# Side-chain changes in a minibinder against a phasin protein

This site on a phasin protein poses a mixed chemical problem. Its helices present nonpolar side chains among charged and amide groups, with a short loop between them. A binder has to cover the greasy surface while leaving the polar groups either paired or in water.

Target sequence: MNDKEMLYYHTKQTQLNEWKAGMTQIRTQALAARVHLQVALIKHVKLLEVQLEEGKTCLTQLMNTTGSGFESAKKTFEVAWESIIKSLEDTTAKFKAIV

Starting binder, 94 residues: SFDPEFDRELERLMAPLSPESRRTVRIQLPFFKPFAELIEQAIAEEAADKDRPPSPEDVAPDRAFAERFVRQSKRALRRQVRTLAARDEALARA

A model of the two together, with the target as the first chain:
Amino acid sequence: MNDKEMLYYHTKQTQLNEWKAGMTQIRTQALAARVHLQVALIKHVKLLEVQLEEGKTCLTQLMNTTGSGFESAKKTFEVAWESIIKSLEDTTAKFKAIV
Amino acid sequence: SFDPEFDRELERLMAPLSPESRRTVRIQLPFFKPFAELIEQAIAEEAADKDRPPSPEDVAPDRAFAERFVRQSKRALRRQVRTLAARDEALARA
């Protein structure tokens, strides 16, 4: 990988790691709620965690890609990345629309 | 819920961050706030399933949980900003 590709990879890896840490903290807090609240909160946590794991898998594949396949692997990762961003935006828009 | 005083504190803490570190915090802040609102919605939906309006005593544990979630989320965000600031400073020295 060239220097620009490595910078792209490390930037995205850092962002995914910070999102995963945030999800872990939210999950830990949700487990302290009463069971009926846990069910509601964990449902949303699990949806986002699945998308984060897909993004991590795609990023690992990108790191393992050599030569001419990098741009194709990057496009696949960017689709997964956009899905994570849309999920965060949809959660925010849902609450704004209710107000 | 998150309040204007916390928003001002967070901006002060973020001021020394690199652009990349600032972006990292901004991505997470919208993440925590929607979950705080989700907790309030879940409390309201549970109350709506009952034959009668719940008393304040019935919902007090859920209200305490919601307040604790906001408090703990603020602590986590403060800690993360301070960690990123220390990392940014160390990278600048290298």

All structures and binding outcomes here are computed predictions, not laboratory measurements. The binder meets the target through helices 2 and 3. Each trial makes one change to the reference, the best design so far. Residues belong to the binder unless identified as the target's.

## 1. D58→G

With D58→G in place, the binder is predicted to bind worse. In helix 3, D58 makes a backbone hydrogen bond with target R34, whereas the variant cannot be placed reliably on the target. Glycine keeps the backbone atoms, so added flexibility may be the cause. The starting design remains the reference.

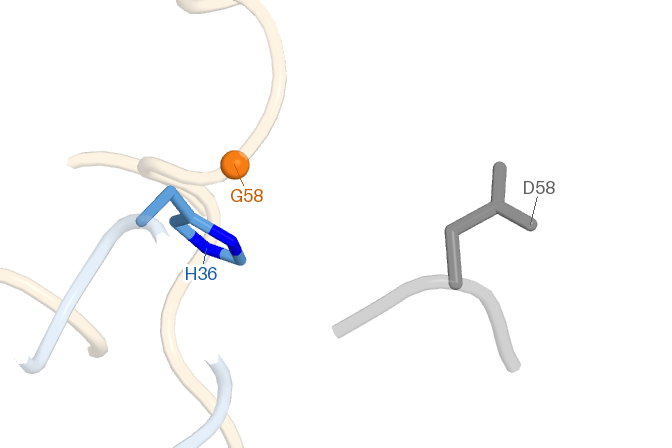
D58→G laid onto the earlier pose near target H36, with the old side chain gray, the new one orange and target residues blue. Dashes in these pictures mark polar contacts in a single prediction; some don't hold up in repeat predictions, and the text doesn't count them.

## 2. A42→Q

Swapping in A42→Q is expected to give a stronger binder. The helix 2 alanine only grazes target L37 and A40, while glutamine rests against both, and E46 gains a hydrogen bond to target H36. The longer side chain probably fills a gap. This variant becomes the reference.

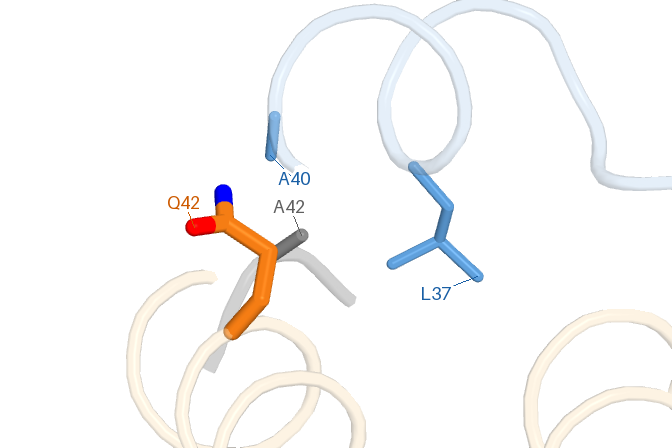
A42→Q beside target L37 and A40.

## 3. E37→T

For the binder carrying E37→T, modelled association is on par with the reference. E37 in helix 2 lies against target F95, but threonine finds no lasting partner, and F65 loses touch with target A32. These contacts appear dispensable. E37 stays.

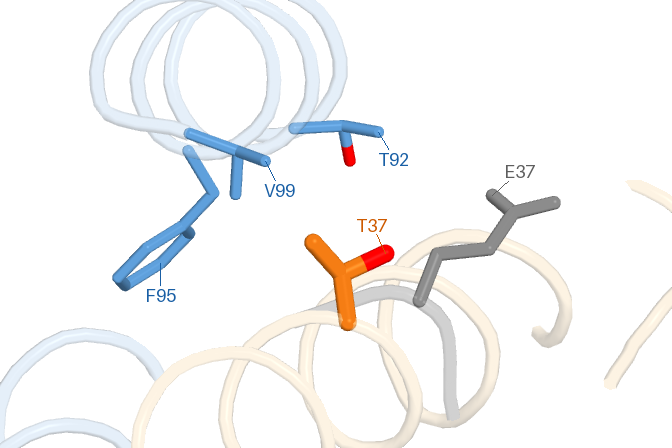
E37→T with target T92, F95 and V99.

## 4. Q42→I

The Q42→I variant's predicted grip is tighter than before. Isoleucine keeps the contact with target L37 but not with target A40, and D62 loses its hydrogen bond to target H36. A branched hydrocarbon plausibly suits the leucine better than an amide does, enough to outweigh those losses. I42 is carried forward.

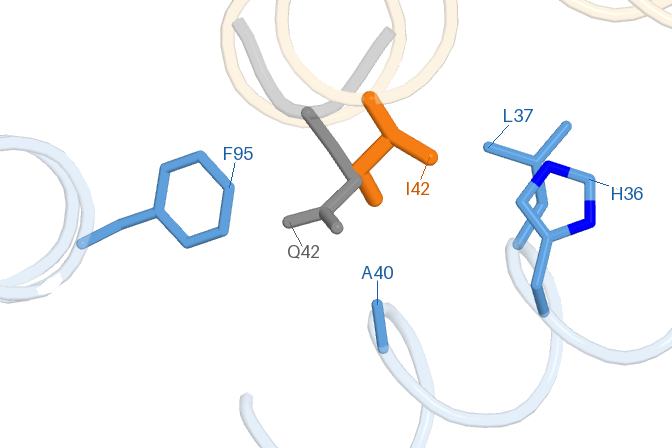
Q42→I among target H36, L37, A40 and F95.

## 5. F65→D

If F65→D is introduced, the target is expected to find the binder a looser partner. From helix 3, the phenyl ring covers target Q29, A32, A33 and L41. Aspartate instead touches target A33 and L37 and hydrogen-bonds to the backbone of target R34, while F35 parts from target L48. New polar links, here and elsewhere, apparently cannot repay putting a charge on a largely nonpolar patch. F65 stays.

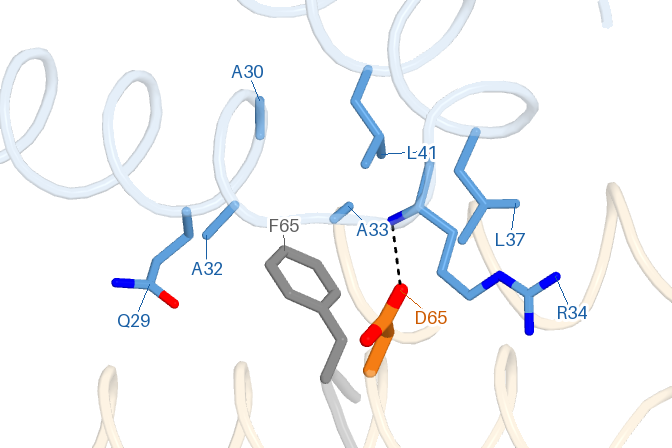
F65→D with target Q29, A33, R34, L37 and L41.

## 6. E46→L

With E46→L in place, predicted binding is about the same. E46 in helix 2 forms a salt bridge with target R34 and a hydrogen bond with target H36. Leucine can make neither but still leans on the histidine, and P61 now meets the arginine, which may compensate. The reference keeps E46.

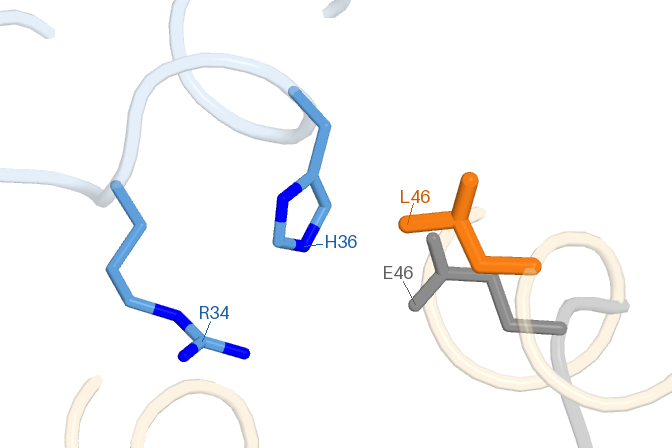
E46→L next to target R34 and H36.

## 7. F65→A

Swapping in F65→A is predicted to leave a far weaker binder. No reliable bound arrangement emerges, so new contacts cannot be described. A methyl group is presumably too small to span target Q29, A32, A33 and L41 as the ring does. The change is dropped.

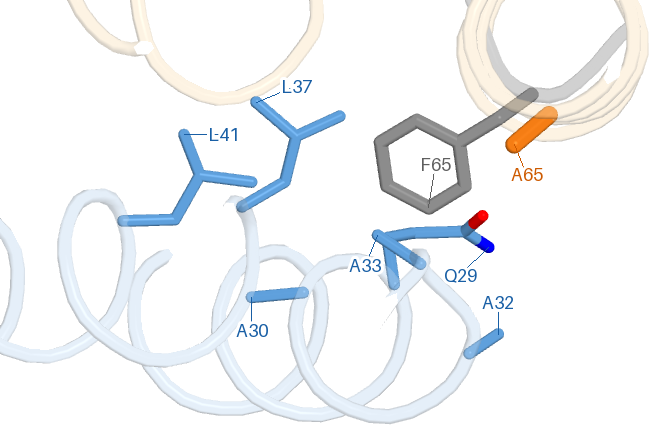
F65→A facing target Q29, A32, A33 and L41.

## 8. F65→W

For the binder carrying F65→W, computed association is strongly disfavored relative to the reference. Tryptophan still reaches target Q29, A33 and L41, but loses target A32. Nearby, target R34 loses its salt bridge to E46 and its packing against D58. The larger ring may fit poorly and disturb the loop contacts, so aromatic character alone seems insufficient. F65 is retained.

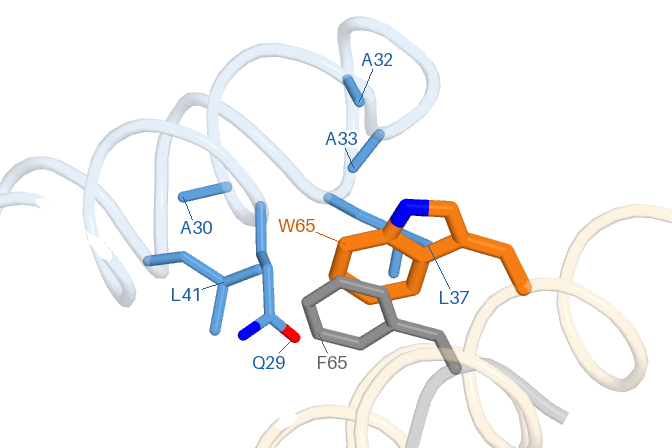
F65→W facing target Q29, A32, A33 and L41.

## 9. P34→G

The P34→G variant's modelled grip is far tighter than before. Direct contacts do not explain this: proline only brushes target L88 and T92, and glycine only brushes target T92 and F95. Further along helix 2, E20 and T24 gain hydrogen bonds with target Q15 and R23 gains a salt bridge with target E82, although F31 leaves target G22 and I26. Removing the rigid proline may let the helix settle differently. This variant is the new reference.

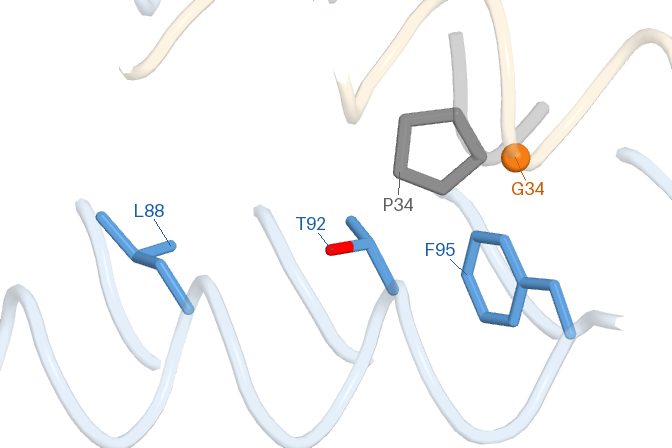
P34→G near target L88, T92 and F95.

## 10. P30→Q

Building in P30→Q makes the binder a tighter partner in the prediction. This helix 2 proline hardly reaches target T92, whereas glutamine lies against target E89. Backbone hydrogen bonds also appear between Q41 and target K96, and between Q72 and target Q25. The benefit could come from the new contacts, a more regular helix, or both. Q30 joins the reference.

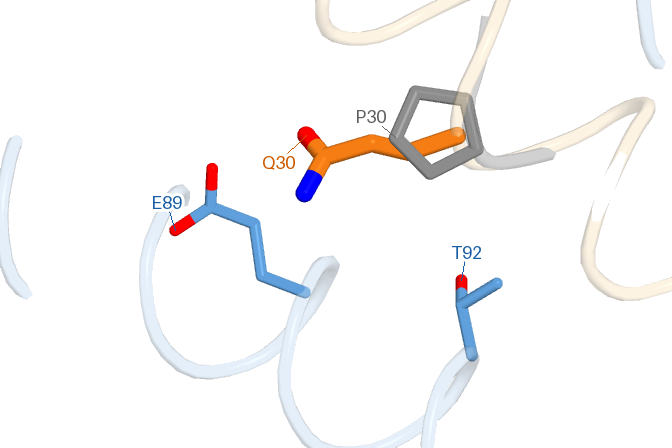
P30→Q with target E89 and T92.

## 11. Q28→F

With Q28→F in place, the binder is predicted to bind far worse. Q28 in helix 2 hydrogen-bonds to the backbone of target E18 and rests on target W19. Phenylalanine touches target W19 and G22 but cannot supply that bond, and E20 loses its hold on target T11 and Q15. The missing bond and added bulk probably unseat this stretch. Q28 stays.

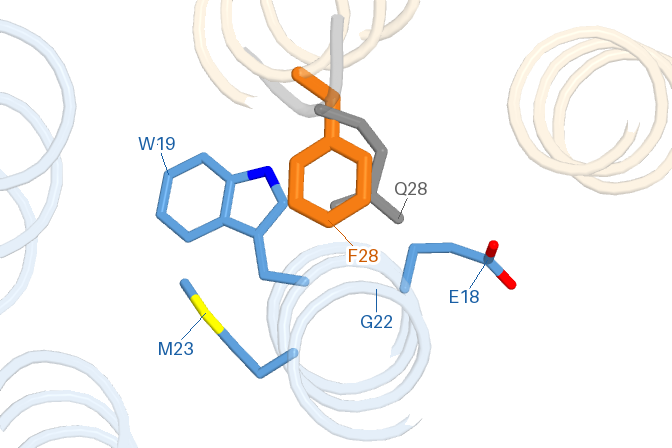
Q28→F among target E18, W19, G22 and M23.

## 12. I39→L

Swapping in I39→L is expected to leave a roughly equal binder. In helix 2, leucine preserves isoleucine's contact with target L41 and adds target L37, while the salt bridge from E46 to target R34 disappears. Either isomer seems to suit this nonpolar surface. The reference keeps I39.

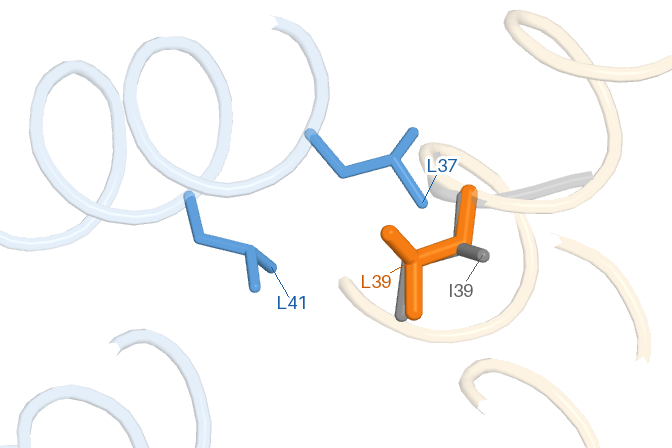
I39→L beside target L37 and L41.

## 13. A76→L

For the binder carrying A76→L, predicted association is level with the reference. Leucine extends from helix 3 onto target Q25, which alanine only skims, but F65 slips from target A32 and F69 from target Q29. Gains and losses may cancel. A76 stays.

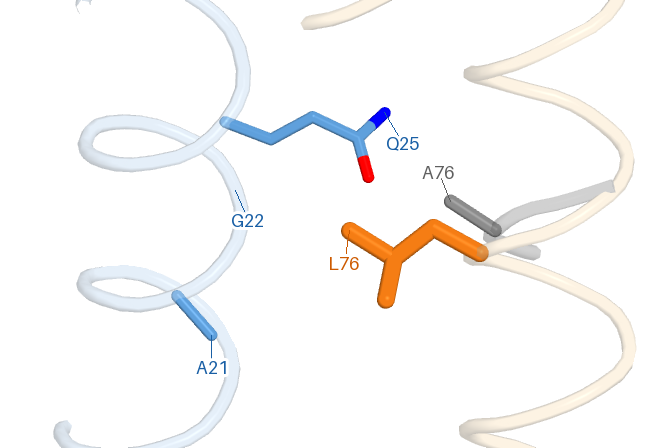
A76→L near target A21, G22 and Q25.

## 14. S73→K

The S73→K variant's computed grip is far looser than before. The helix 3 serine sits at the edge of contact with target Q25 and Q29, and lysine gains a hydrogen bond to the former. However, T24 and Q28 come away from target W19, and Q30 from target E89. Accommodating the long, charged side chain plausibly shifts helix 2 on the target. S73 is retained.

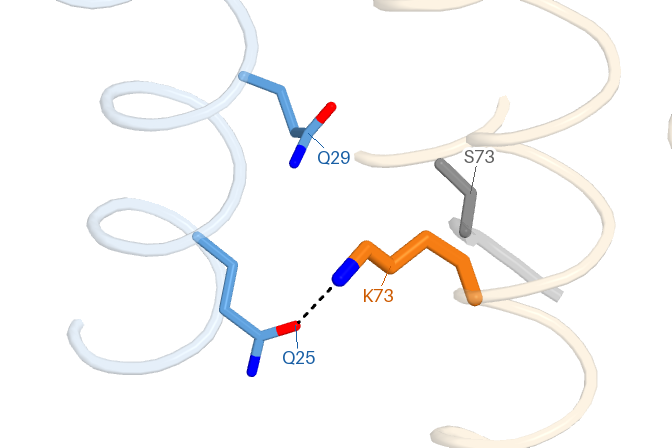
S73→K with target Q25 and Q29.

## 15. P4→R

If P4→R is introduced, the binder is predicted to be an essentially unchanged partner. Neither residue makes a persistent target contact from helix 1, suggesting that replacing a proline offers little away from the interface. The reference stands.

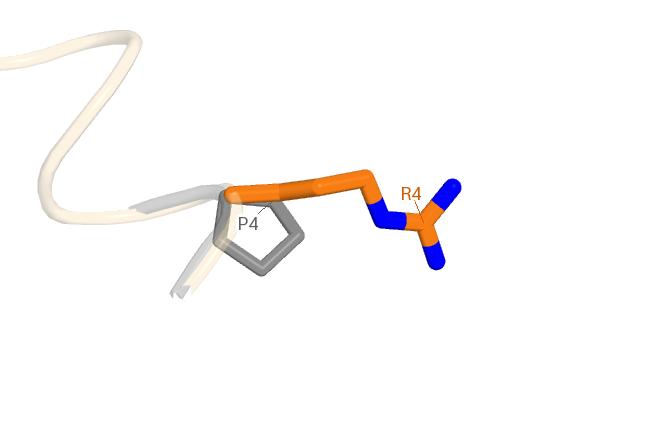
P4→R, with no target residue close enough to draw.

## 16. Q41→R

With Q41→R in place, modelled binding is much the same. Q41 in helix 2 touches target K96 and hydrogen-bonds to its backbone. Arginine instead bonds to the backbone of target A97 and touches target I98, apparently an even trade. Q41 stays.

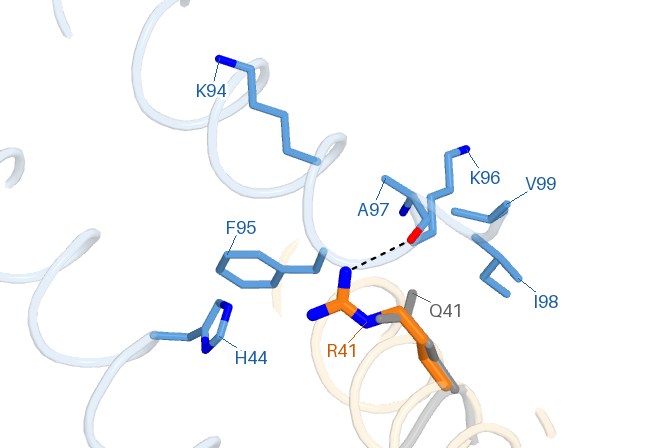
Q41→R near target H44, K96, A97 and I98.

## 17. Q30→H

Swapping in Q30→H is expected to give a comparable binder. Histidine keeps the contact with target E89, hydrogen-bonds to its backbone, and reaches target T92 and A93. These additions bring no clear benefit, consistent with the absence of proline mattering more than the exact side chain. Q30 remains.

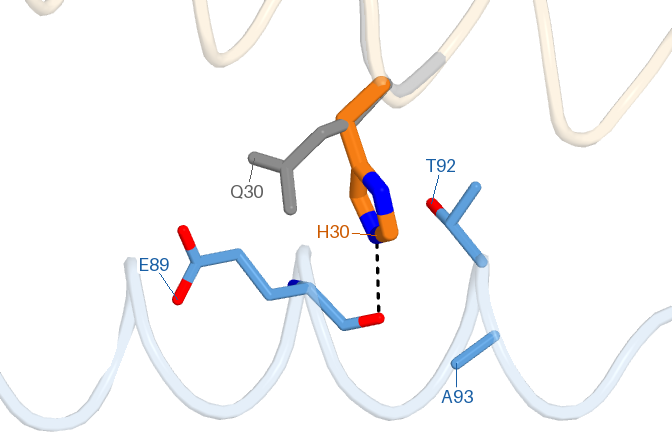
Q30→H with target E89, T92 and A93.

## The resulting design and what the target favors

The best design overall comes from trial 10 and carries P30→Q, P34→G and A42→I. It is predicted to bind far better than the start, with a confidently modelled interface.

Final binder: SFDPEFDRELERLMAPLSPESRRTVRIQLQFFKGFAELIEQIIAEEAADKDRPPSPEDVAPDRAFAERFVRQSKRALRRQVRTLAARDEALARA

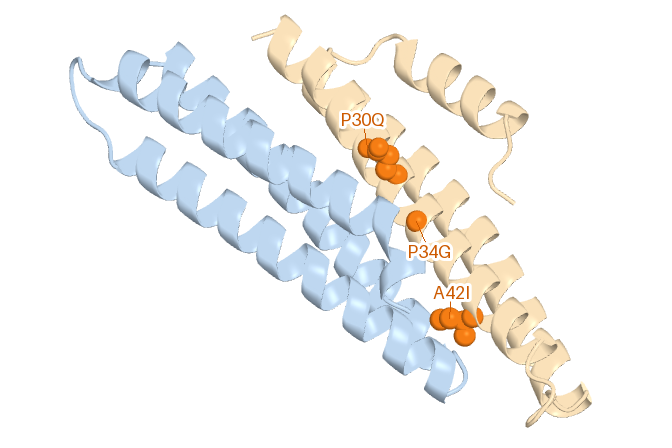
The whole final complex, with the target pale blue, the binder pale orange and side chains that differ from the start as orange spheres.

The predictions favor a nonpolar center bordered by polar contacts. F31, F32, F35 and F69 together cover a surface including target W19, M23, I26 and L48, though no trial tests them directly. At position 65, phenylalanine is preferred over a small, a charged or a larger aromatic replacement. Position 42 favors isoleucine against target L37, and position 39 accepts isoleucine or leucine.

Around that center, the predictions favor glutamine at 28 for its bond to the target backbone, aspartate over glycine at 58, and small serine over lysine at 73. Helix 2 fares better with glycine at 34 and glutamine or histidine at 30. Positions 4, 37, 41, 46 and 76 tolerate the replacements tried. The features to avoid are prolines at 30 and 34, charge or a size mismatch at 65, and added bulk at 28 or 73 that gains a local contact at the expense of others.